# Substitutions in a nanobody against a Chryseobacterium DUF3127 protein

The starting design is a 115-residue nanobody, modelled against a patch of strands and loops on a DUF3127 domain-containing protein from an unclassified Chryseobacterium. The target sequence may be just one domain of that protein.

Target: MKIRAKLFLYKEGRNKPFESGYRPLFDFGSTSLVSGRITLPLEKKLVYPGEEIKVEIDFISKGYFGKKLKVKEKILFSESKVPLGEIEIIEIL

Starting nanobody: QVQLVESGGALVQPGGSLRLSCAASGFTSDRYFMRWYRQAPGKEREWVAGMFRLYNYTSYEDSVKGRFTISRDDARNTVYLQMNSLKPEDTAVYYCNVRIGEQYWGQGTQVTVSS

A model of the two together, with the target as the first chain:
Amino acid sequence: MKIRAKLFLYKEGRNKPFESGYRPLFDFGSTSLVSGRITLPLEKKLVYPGEEIKVEIDFISKGYFGKKLKVKEKILFSESKVPLGEIEIIEIL
Amino acid sequence: QVQLVESGGALVQPGGSLRLSCAASGFTSDRYFMRWYRQAPGKEREWVAGMFRLYNYTSYEDSVKGRFTISRDDARNTVYLQMNSLKPEDTAVYYCNVRIGEQYWGQGTQVTVSS
């Protein structure tokens, strides 16, 4: 399953810039976090902490998304417990 | 309506201390950062510190680490920035910030550190 989303990378923590193919964990409010691969726009090489950008995210899992898989929903992403950033769902593809 | 109101800015001498407050209202989520930013004259607004409400996790910009402490009072729905060992370079307008779908800012409070 693939979505378009507005992504914001937080300054909090020790966030590093990331490039296309980054695969953090997304919190759709279920018991398990969902892995998703982020694809940046063609011309964008890196996303730096404090930046906001439109991206595509590809998820392998089905049935984990619950009621949070909808346009305008805010989803946090992380590598561990502390959130590193957030997305707002623009479109479900 | 989301509202943030900062207070506590003052003129202080170098080495002094000051506590800023940010009263927050108009939202019910606890899965966000309460943040402090500052803007010195002629400079871009810069991130200073943040606290994630759900886990009470805190994070600080390197130049303020060990001198500034972010804390909260849930009963008053207020976040604080305790600033110790103040330096002239800490002079700025300090802003409270949240990102609840949209990004929201307070009006700012002036901190001046001067002899």
């Amino acid at each position: 399953m693939k979505i378009r989303a507005k992504l914001f990378l937080y300054k909090e923590g020790r966030n590093k810039p990331f490039e296309s193919g980054y695969r953090p964990l997304f919190d759709f409010g279920s018991t398990s976090l969902v892995s998703g691969r982020i694809t940046l726009p063609l011309e964008k090489k890196l996303v730096y902490p404090g930046e906001e950008i439109k991206v595509e995210i590809d998820f392998i899992s089905k049935g984990y998304f619950g009621k949070k898989l909808k346009v305008k929903e805010k989803i946090l992403f992380s590598e561990s417990k502390v959130p590193l950033g957030e997305i707002e769902i623009i479109e479900i593809l | 309506q989301v509202q943030l109101v900062e207070s506590g800015g003052a003129l202080v001498q170098p080495g002094g201390s000051l506590r800023l407050s940010c009263a927050a209202s108009g939202f019910t989520s606890d899965r966000y950062f309460m943040r402090w930013y500052r803007q010195a004259p002629g400079k871009e607004r810069e991130w200073v510190a943040g606290m994630f409400r759900l886990y009470n996790y805190t994070s600080y910009e390197d130049s303020v680490k060990g001198r500034f402490t972010i804390s909260r009072d849930d009963a008053r729905n207020t976040v604080y920035l305790q600033m110790n060992s103040l330096k002239p370079e800490d002079t700025a307008v300090y802003y409270c910030n949240v990102r609840i779908g949209e990004q929201y800012w307070g009006q700012g409070t002036q901190v001046t550190v001067s002899s």

Residues are numbered sequentially along each chain, not by an antibody scheme. The nanobody's F33, R35, W47 and S59 gather around E12 in a target loop, where R35 forms a salt bridge. F52, Y55 and Y57 of CDR2 cover the target's L76, G13 and K81 to P83, while R31 of CDR1 and R99 of CDR3 reach acidic residues on its strands.

All structures and changes in binding here come from computer prediction, with nothing measured at the bench. Each trial is compared with the parent sequence, the best design up to that point.

## R31I

What happens when isoleucine replaces this CDR1 arginine?

Predicted binding is sharply reduced. R31 forms a salt bridge with target D27 and rests against L76, whereas the variant cannot be placed reliably. Isoleucine is shorter and uncharged, so this parent may depend on arginine's reach or charge.

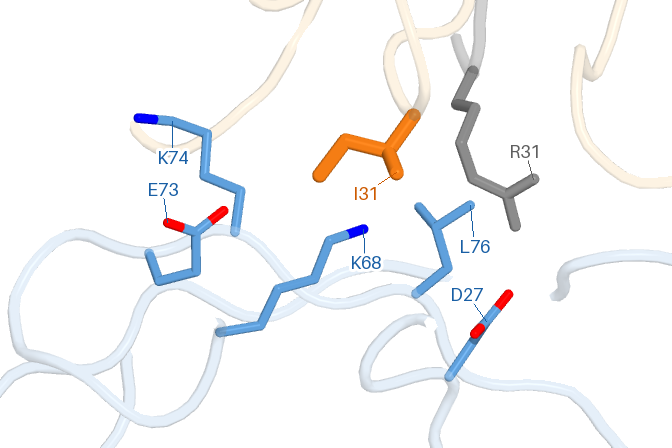
R31I near target D27, K68, E73, K74 and L76, with the old side chain gray, the new one orange and target residues blue. The close-ups each come from a single predicted structure, whose polar contacts are dashed; the text goes by what most predictions agree on, which may be fewer bonds.

## S59L

How does leucine fare in place of serine in CDR2?

It comes out far behind in the prediction. S59 touches target E12 and hydrogen-bonds to the backbone of G13. Leucine has no hydroxyl and its forked side chain may fit awkwardly, but with no dependable model of the complex, the cause is uncertain.

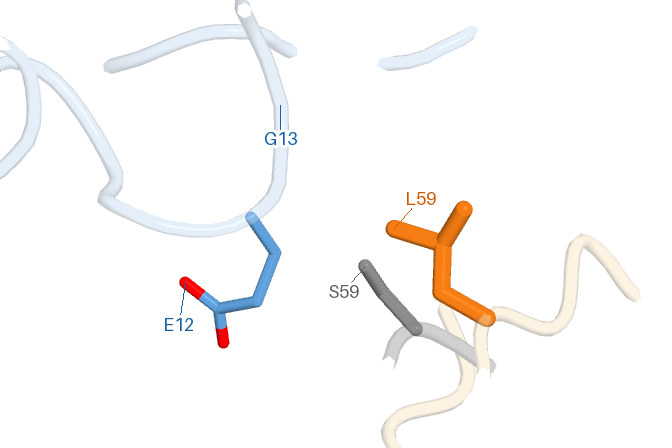
S59L beside target E12 and G13.

## Y57M

Can methionine stand in for tyrosine in CDR2?

By the model, the variant is much less likely to bind. Y57 lies against target G13 and V82, while the methionine version finds no convincing position. A flat, rigid ring may cover these small residues better than a flexible chain.

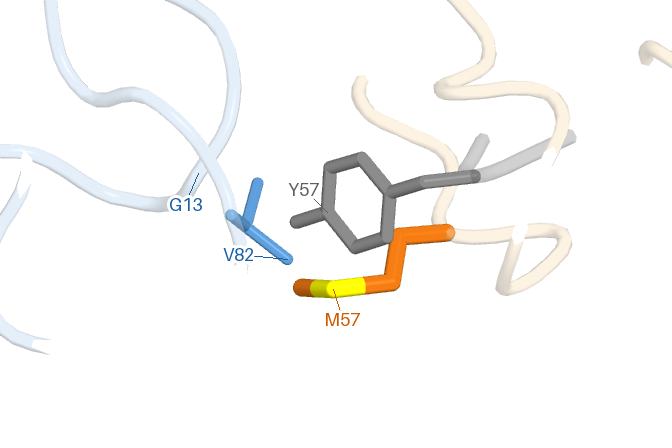
Y57M with target G13 and V82.

## R99V

What does valine do at this CDR3 position?

Predicted binding falls steeply, leaving the arrangement of the complex uncertain. R99 lies against target F8 and E86, forms salt bridges with E52 and E86, and hydrogen-bonds through its backbone to K74. Valine probably offers too little reach and nothing polar for the glutamates.

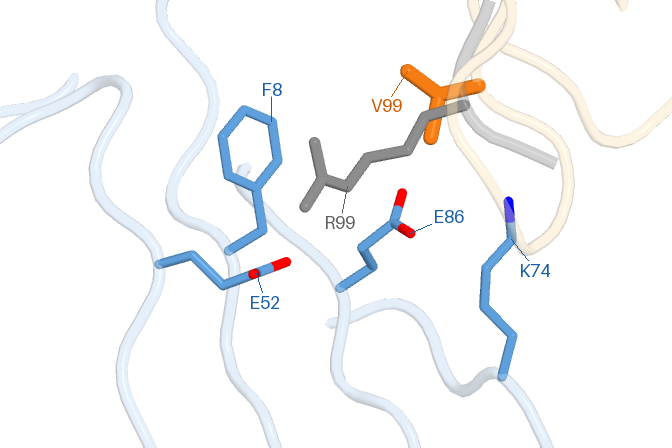
R99V laid onto the earlier design's pose, with target F8, E52, K74 and E86.

## Y55W

How does a larger aromatic residue fare here in CDR2?

Predicted binding is essentially unchanged. Y55 touches target K81, and tryptophan keeps that contact while also reaching P83. The larger ring fits this parent, but added contact brings no clear gain, and the substitution is not kept.

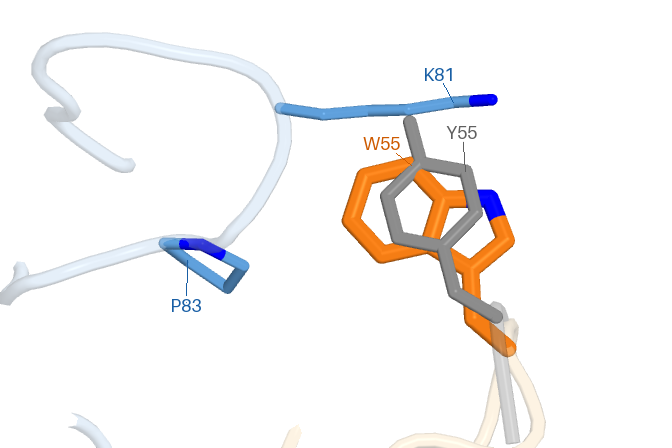
Y55W next to target K81 and P83.

## R99Y

What follows from exchanging the CDR3 arginine for tyrosine?

The variant finishes far behind in the prediction, with no trustworthy placement. Tyrosine could in principle lie against target F8, but it cannot reproduce arginine's salt bridges to E52 and E86. In this parent, that trade appears costly.

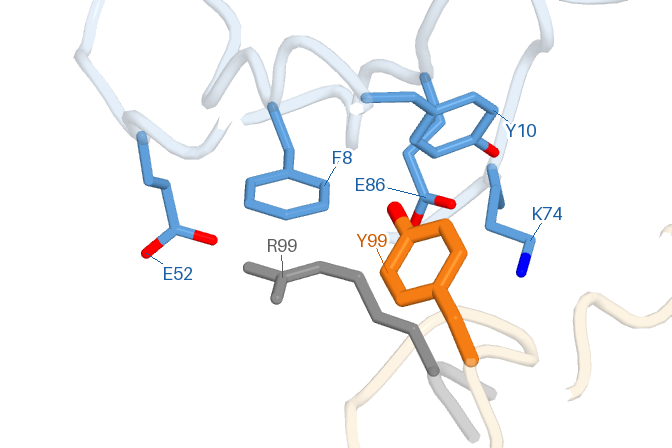
R99Y laid onto the earlier design's pose, with target F8, Y10, E52, K74 and E86.

## S59F

What is the effect of phenylalanine at position 59?

The model rates it about level with the parent sequence, which stays. The ring gives up serine's hydrogen bond but lies against target E12, G13 and V82. Neither bulk nor the missing hydroxyl alone therefore explains the leucine result, and shape may matter more.

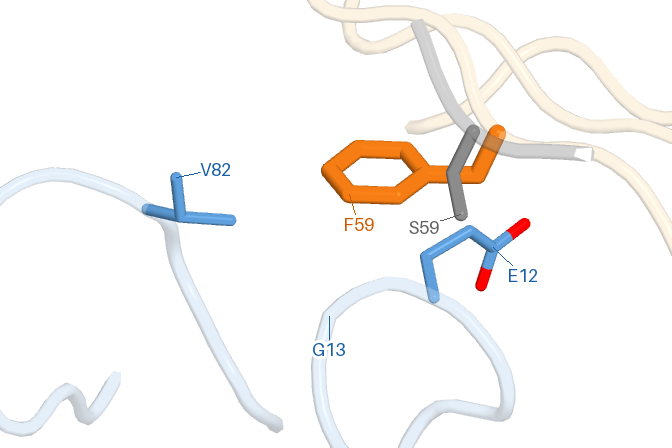
S59F among target E12, G13 and V82.

## F33L

Can leucine take the place of phenylalanine in CDR1?

Predicted binding is greatly reduced. F33 rests against target Y10 and E12, whereas the variant has no well-defined position. Leucine remains hydrophobic, which suggests that the ring's size or flat face matters here.

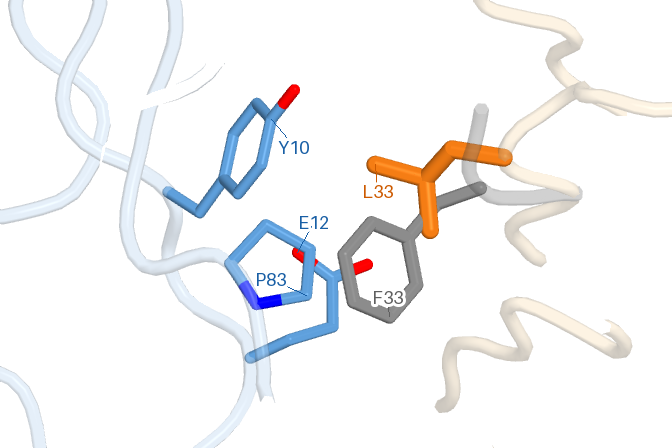
F33L laid onto the earlier design's pose, with target Y10, E12 and P83.

## R99I

How does isoleucine compare with arginine in CDR3?

The model finds it far less likely to bind and cannot settle on a complex. Isoleucine offers target F8 more hydrocarbon than valine does, but likewise gives E52 and E86 no polar partner.

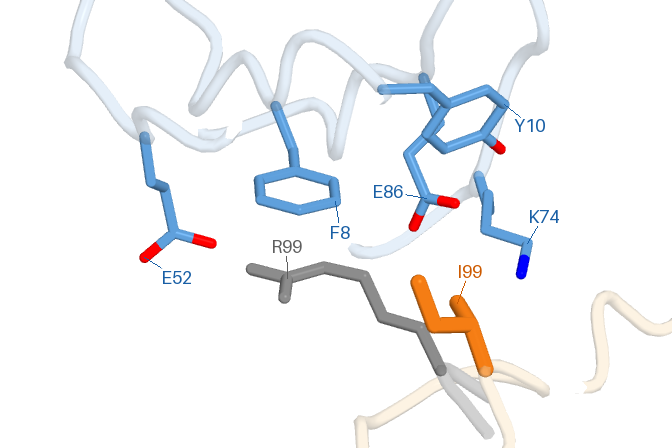
R99I laid onto the earlier design's pose, with target F8, Y10, E52, K74 and E86.

## R99N

What about a neutral, polar side chain at position 99?

Asparagine lands far behind in the prediction, without a reliable placement. Its amide can form hydrogen bonds, but it is probably too short to lie along target F8 and reach E52 as arginine does, and it carries no charge.

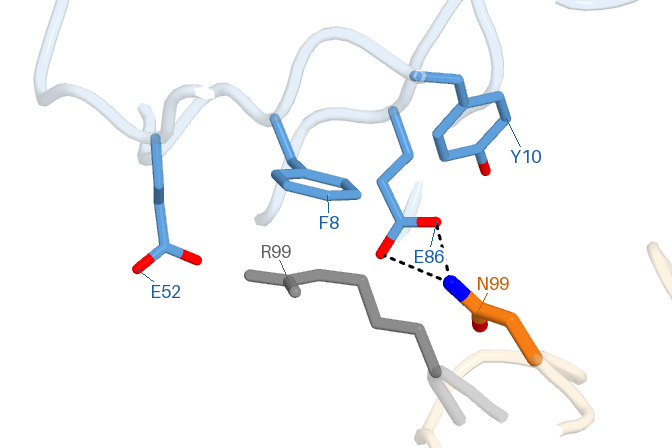
R99N near target F8, Y10, E52 and E86.

## S59A

What happens if this serine loses only its hydroxyl?

Predicted binding holds roughly steady, and serine is retained. Alanine still touches target E12 but loses the hydrogen bond to G13. As with phenylalanine, that bond appears dispensable, and the contacts leave leucine's poor showing unexplained.

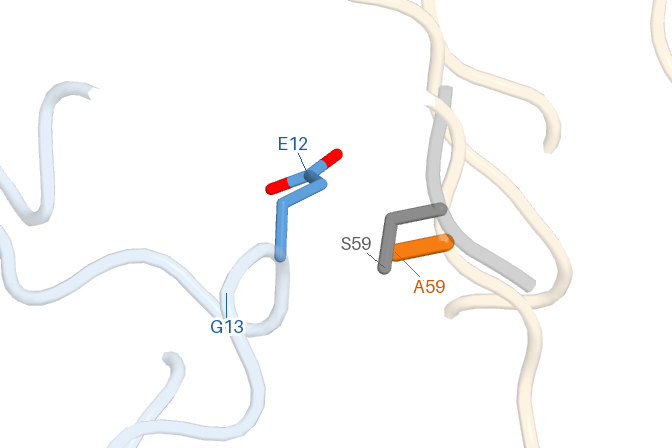
S59A beside target E12 and G13.

## F33N

How does asparagine fare at position 33?

By the model, binding becomes much less likely, and no clear complex emerges. A small amide cannot supply the broad surface that F33 presents to target Y10 and E12. Together with leucine, this points to a preference for the ring.

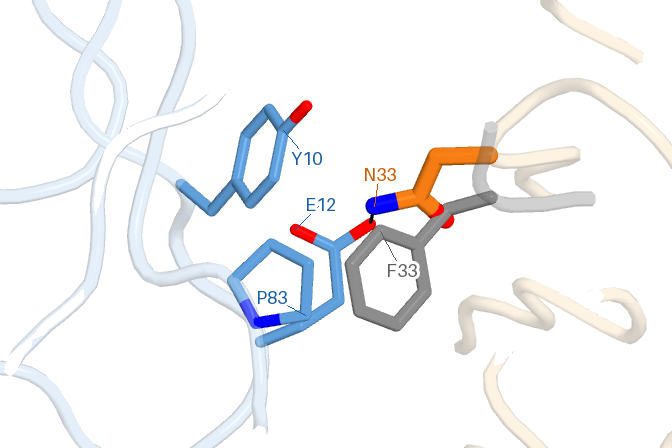
F33N with target Y10, E12 and P83.

## G50S

What does adding a side chain to this CDR2 glycine do?

Predicted binding is reduced. G50 only grazes target E12, and the serine variant cannot be positioned with confidence. Serine might crowd the residues around E12 or alter the nanobody's backbone, though the contacts establish neither.

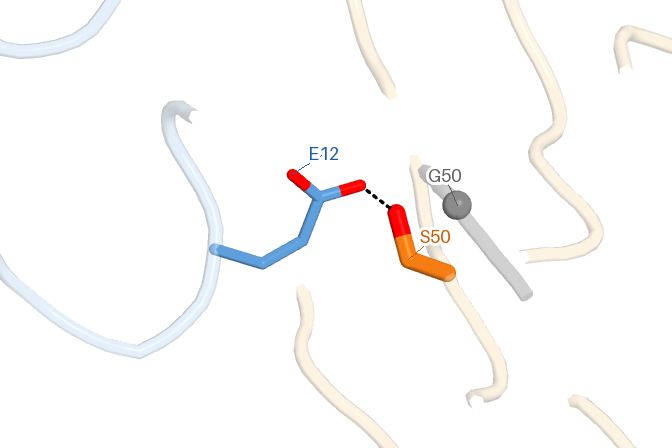
G50S near target E12.

## Y32H

How does histidine compare with tyrosine in CDR1?

It comes out ahead in the prediction, and Y32H becomes the parent sequence. Both side chains merely brush target K74, so direct contact does not explain the gain. The smaller ring may affect how the neighbouring loops settle.

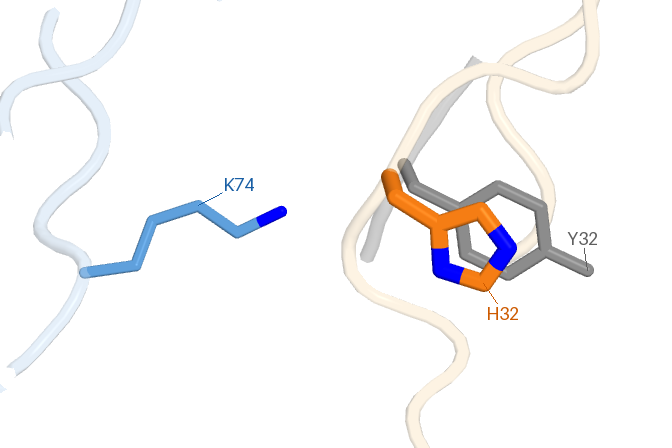
Y32H near target K74.

## Y55E

What happens when position 55 becomes acidic?

Predicted binding is reduced relative to the Y32H parent, in which Y55 touches target K81 and P83. Glutamate touches K81 and V82 instead, forming no salt bridge despite the nearby lysine, and the nanobody's F52 loses contact with target L76. Tyrosine's ring seems more useful here than an opposite charge.

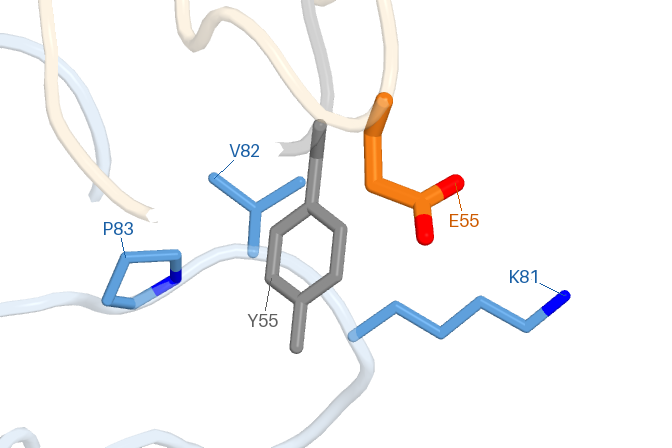
Y55E with target K81, V82 and P83.

## R99Y with H32 in place

How does tyrosine at position 99 fare in the Y32H parent?

Predicted binding is improved, and Y32H/R99Y becomes the parent sequence. Tyrosine keeps arginine's contacts with target F8 and E86 and replaces the E52 salt bridge with a hydrogen bond. The backbone bond to target K74 disappears.

The interface also shifts elsewhere. The nanobody's F33 and Y55 gain contact with target V82, and its I100 meets target K74. Meanwhile its R31 leaves target D27 and L76, and its F52 also leaves L76.

The same substitution fares very poorly in the starting design, so its effect depends on position 32. With H32 present, R99 already lacks its salt bridge to target E86, which may make arginine less costly to replace.

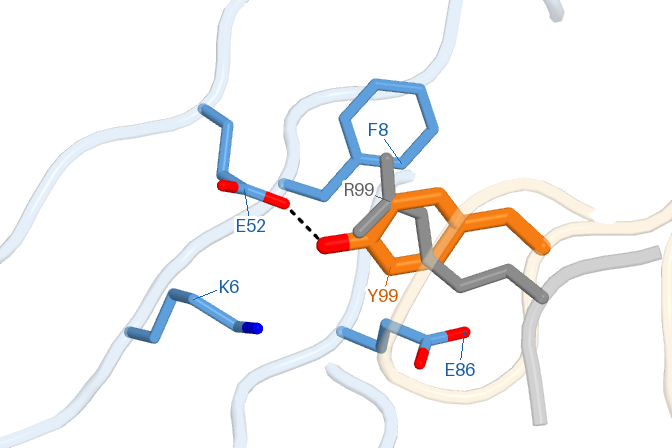
R99Y with target K6, F8, E52 and E86.

## Y55W with H32 and Y99 in place

What does tryptophan at position 55 do in the Y32H/R99Y parent?

The variant falls far behind in the prediction and is not kept. Y55 now lies against target K81 and V82, while the tryptophan version has no dependable placement. The shifted interface may leave less room for a ring that the starting design tolerates.

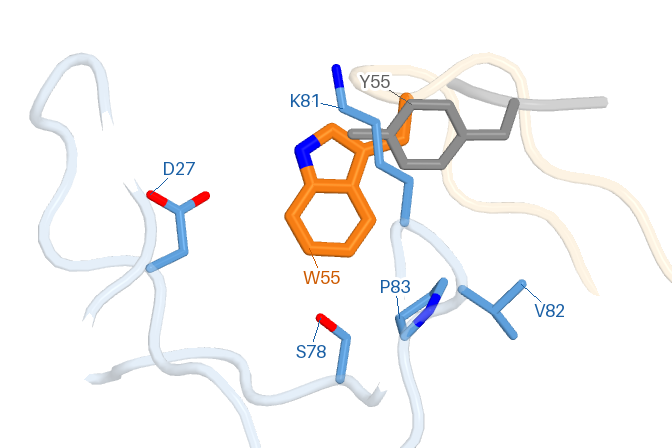
Y55W with target D27, S78, K81, V82 and P83.

## The resulting design

The best design overall is Y32H/R99Y. It comes out far ahead of the start in the prediction, although its modelled interface is only moderately confident.

Final nanobody: QVQLVESGGALVQPGGSLRLSCAASGFTSDRHFMRWYRQAPGKEREWVAGMFRLYNYTSYEDSVKGRFTISRDDARNTVYLQMNSLKPEDTAVYYCNVYIGEQYWGQGTQVTVSS

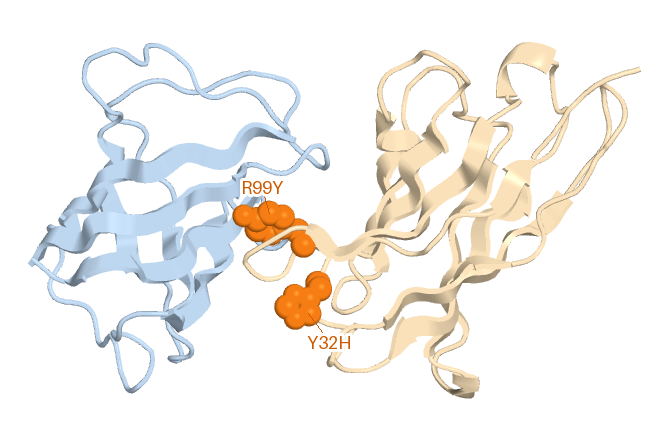
The whole final complex, with the target pale blue, the nanobody pale orange and the side chains that differ from the start as orange spheres.

## What this target wants from a binder

The predictions favor enclosing target E12, with the binder's R35 supplying a salt bridge and W47 a hydrogen bond, though neither is varied here. They favor an aromatic ring at binder position 33, against target Y10, E12 and V82, over leucine or asparagine. Nearby, glycine is preferred to serine at 50, and position 59 accepts serine, alanine or phenylalanine but not leucine.

Along target K81 to P83, the modelled interface uses the binder's F52, Y55 and Y57. The predictions argue against methionine at 57 and glutamate at 55, and against tryptophan at 55 once H32 and Y99 are present.

On the target's strands, they favor a long side chain at binder position 99 that can lie against F8 and offer E52 a polar tip. That means arginine alongside Y32 or, better, tyrosine alongside H32. Valine, isoleucine and asparagine all fare poorly in the starting design. In the final model, the binder's I100 also touches target K74, and its G101 backbone hydrogen-bonds to target K6 and E86.

Isoleucine at binder position 31 is disfavored in the starting design, although R31's salt bridge is absent from the final one. These predicted preferences can depend on the rest of the sequence, so a substitution is worth reassessing when its parent changes.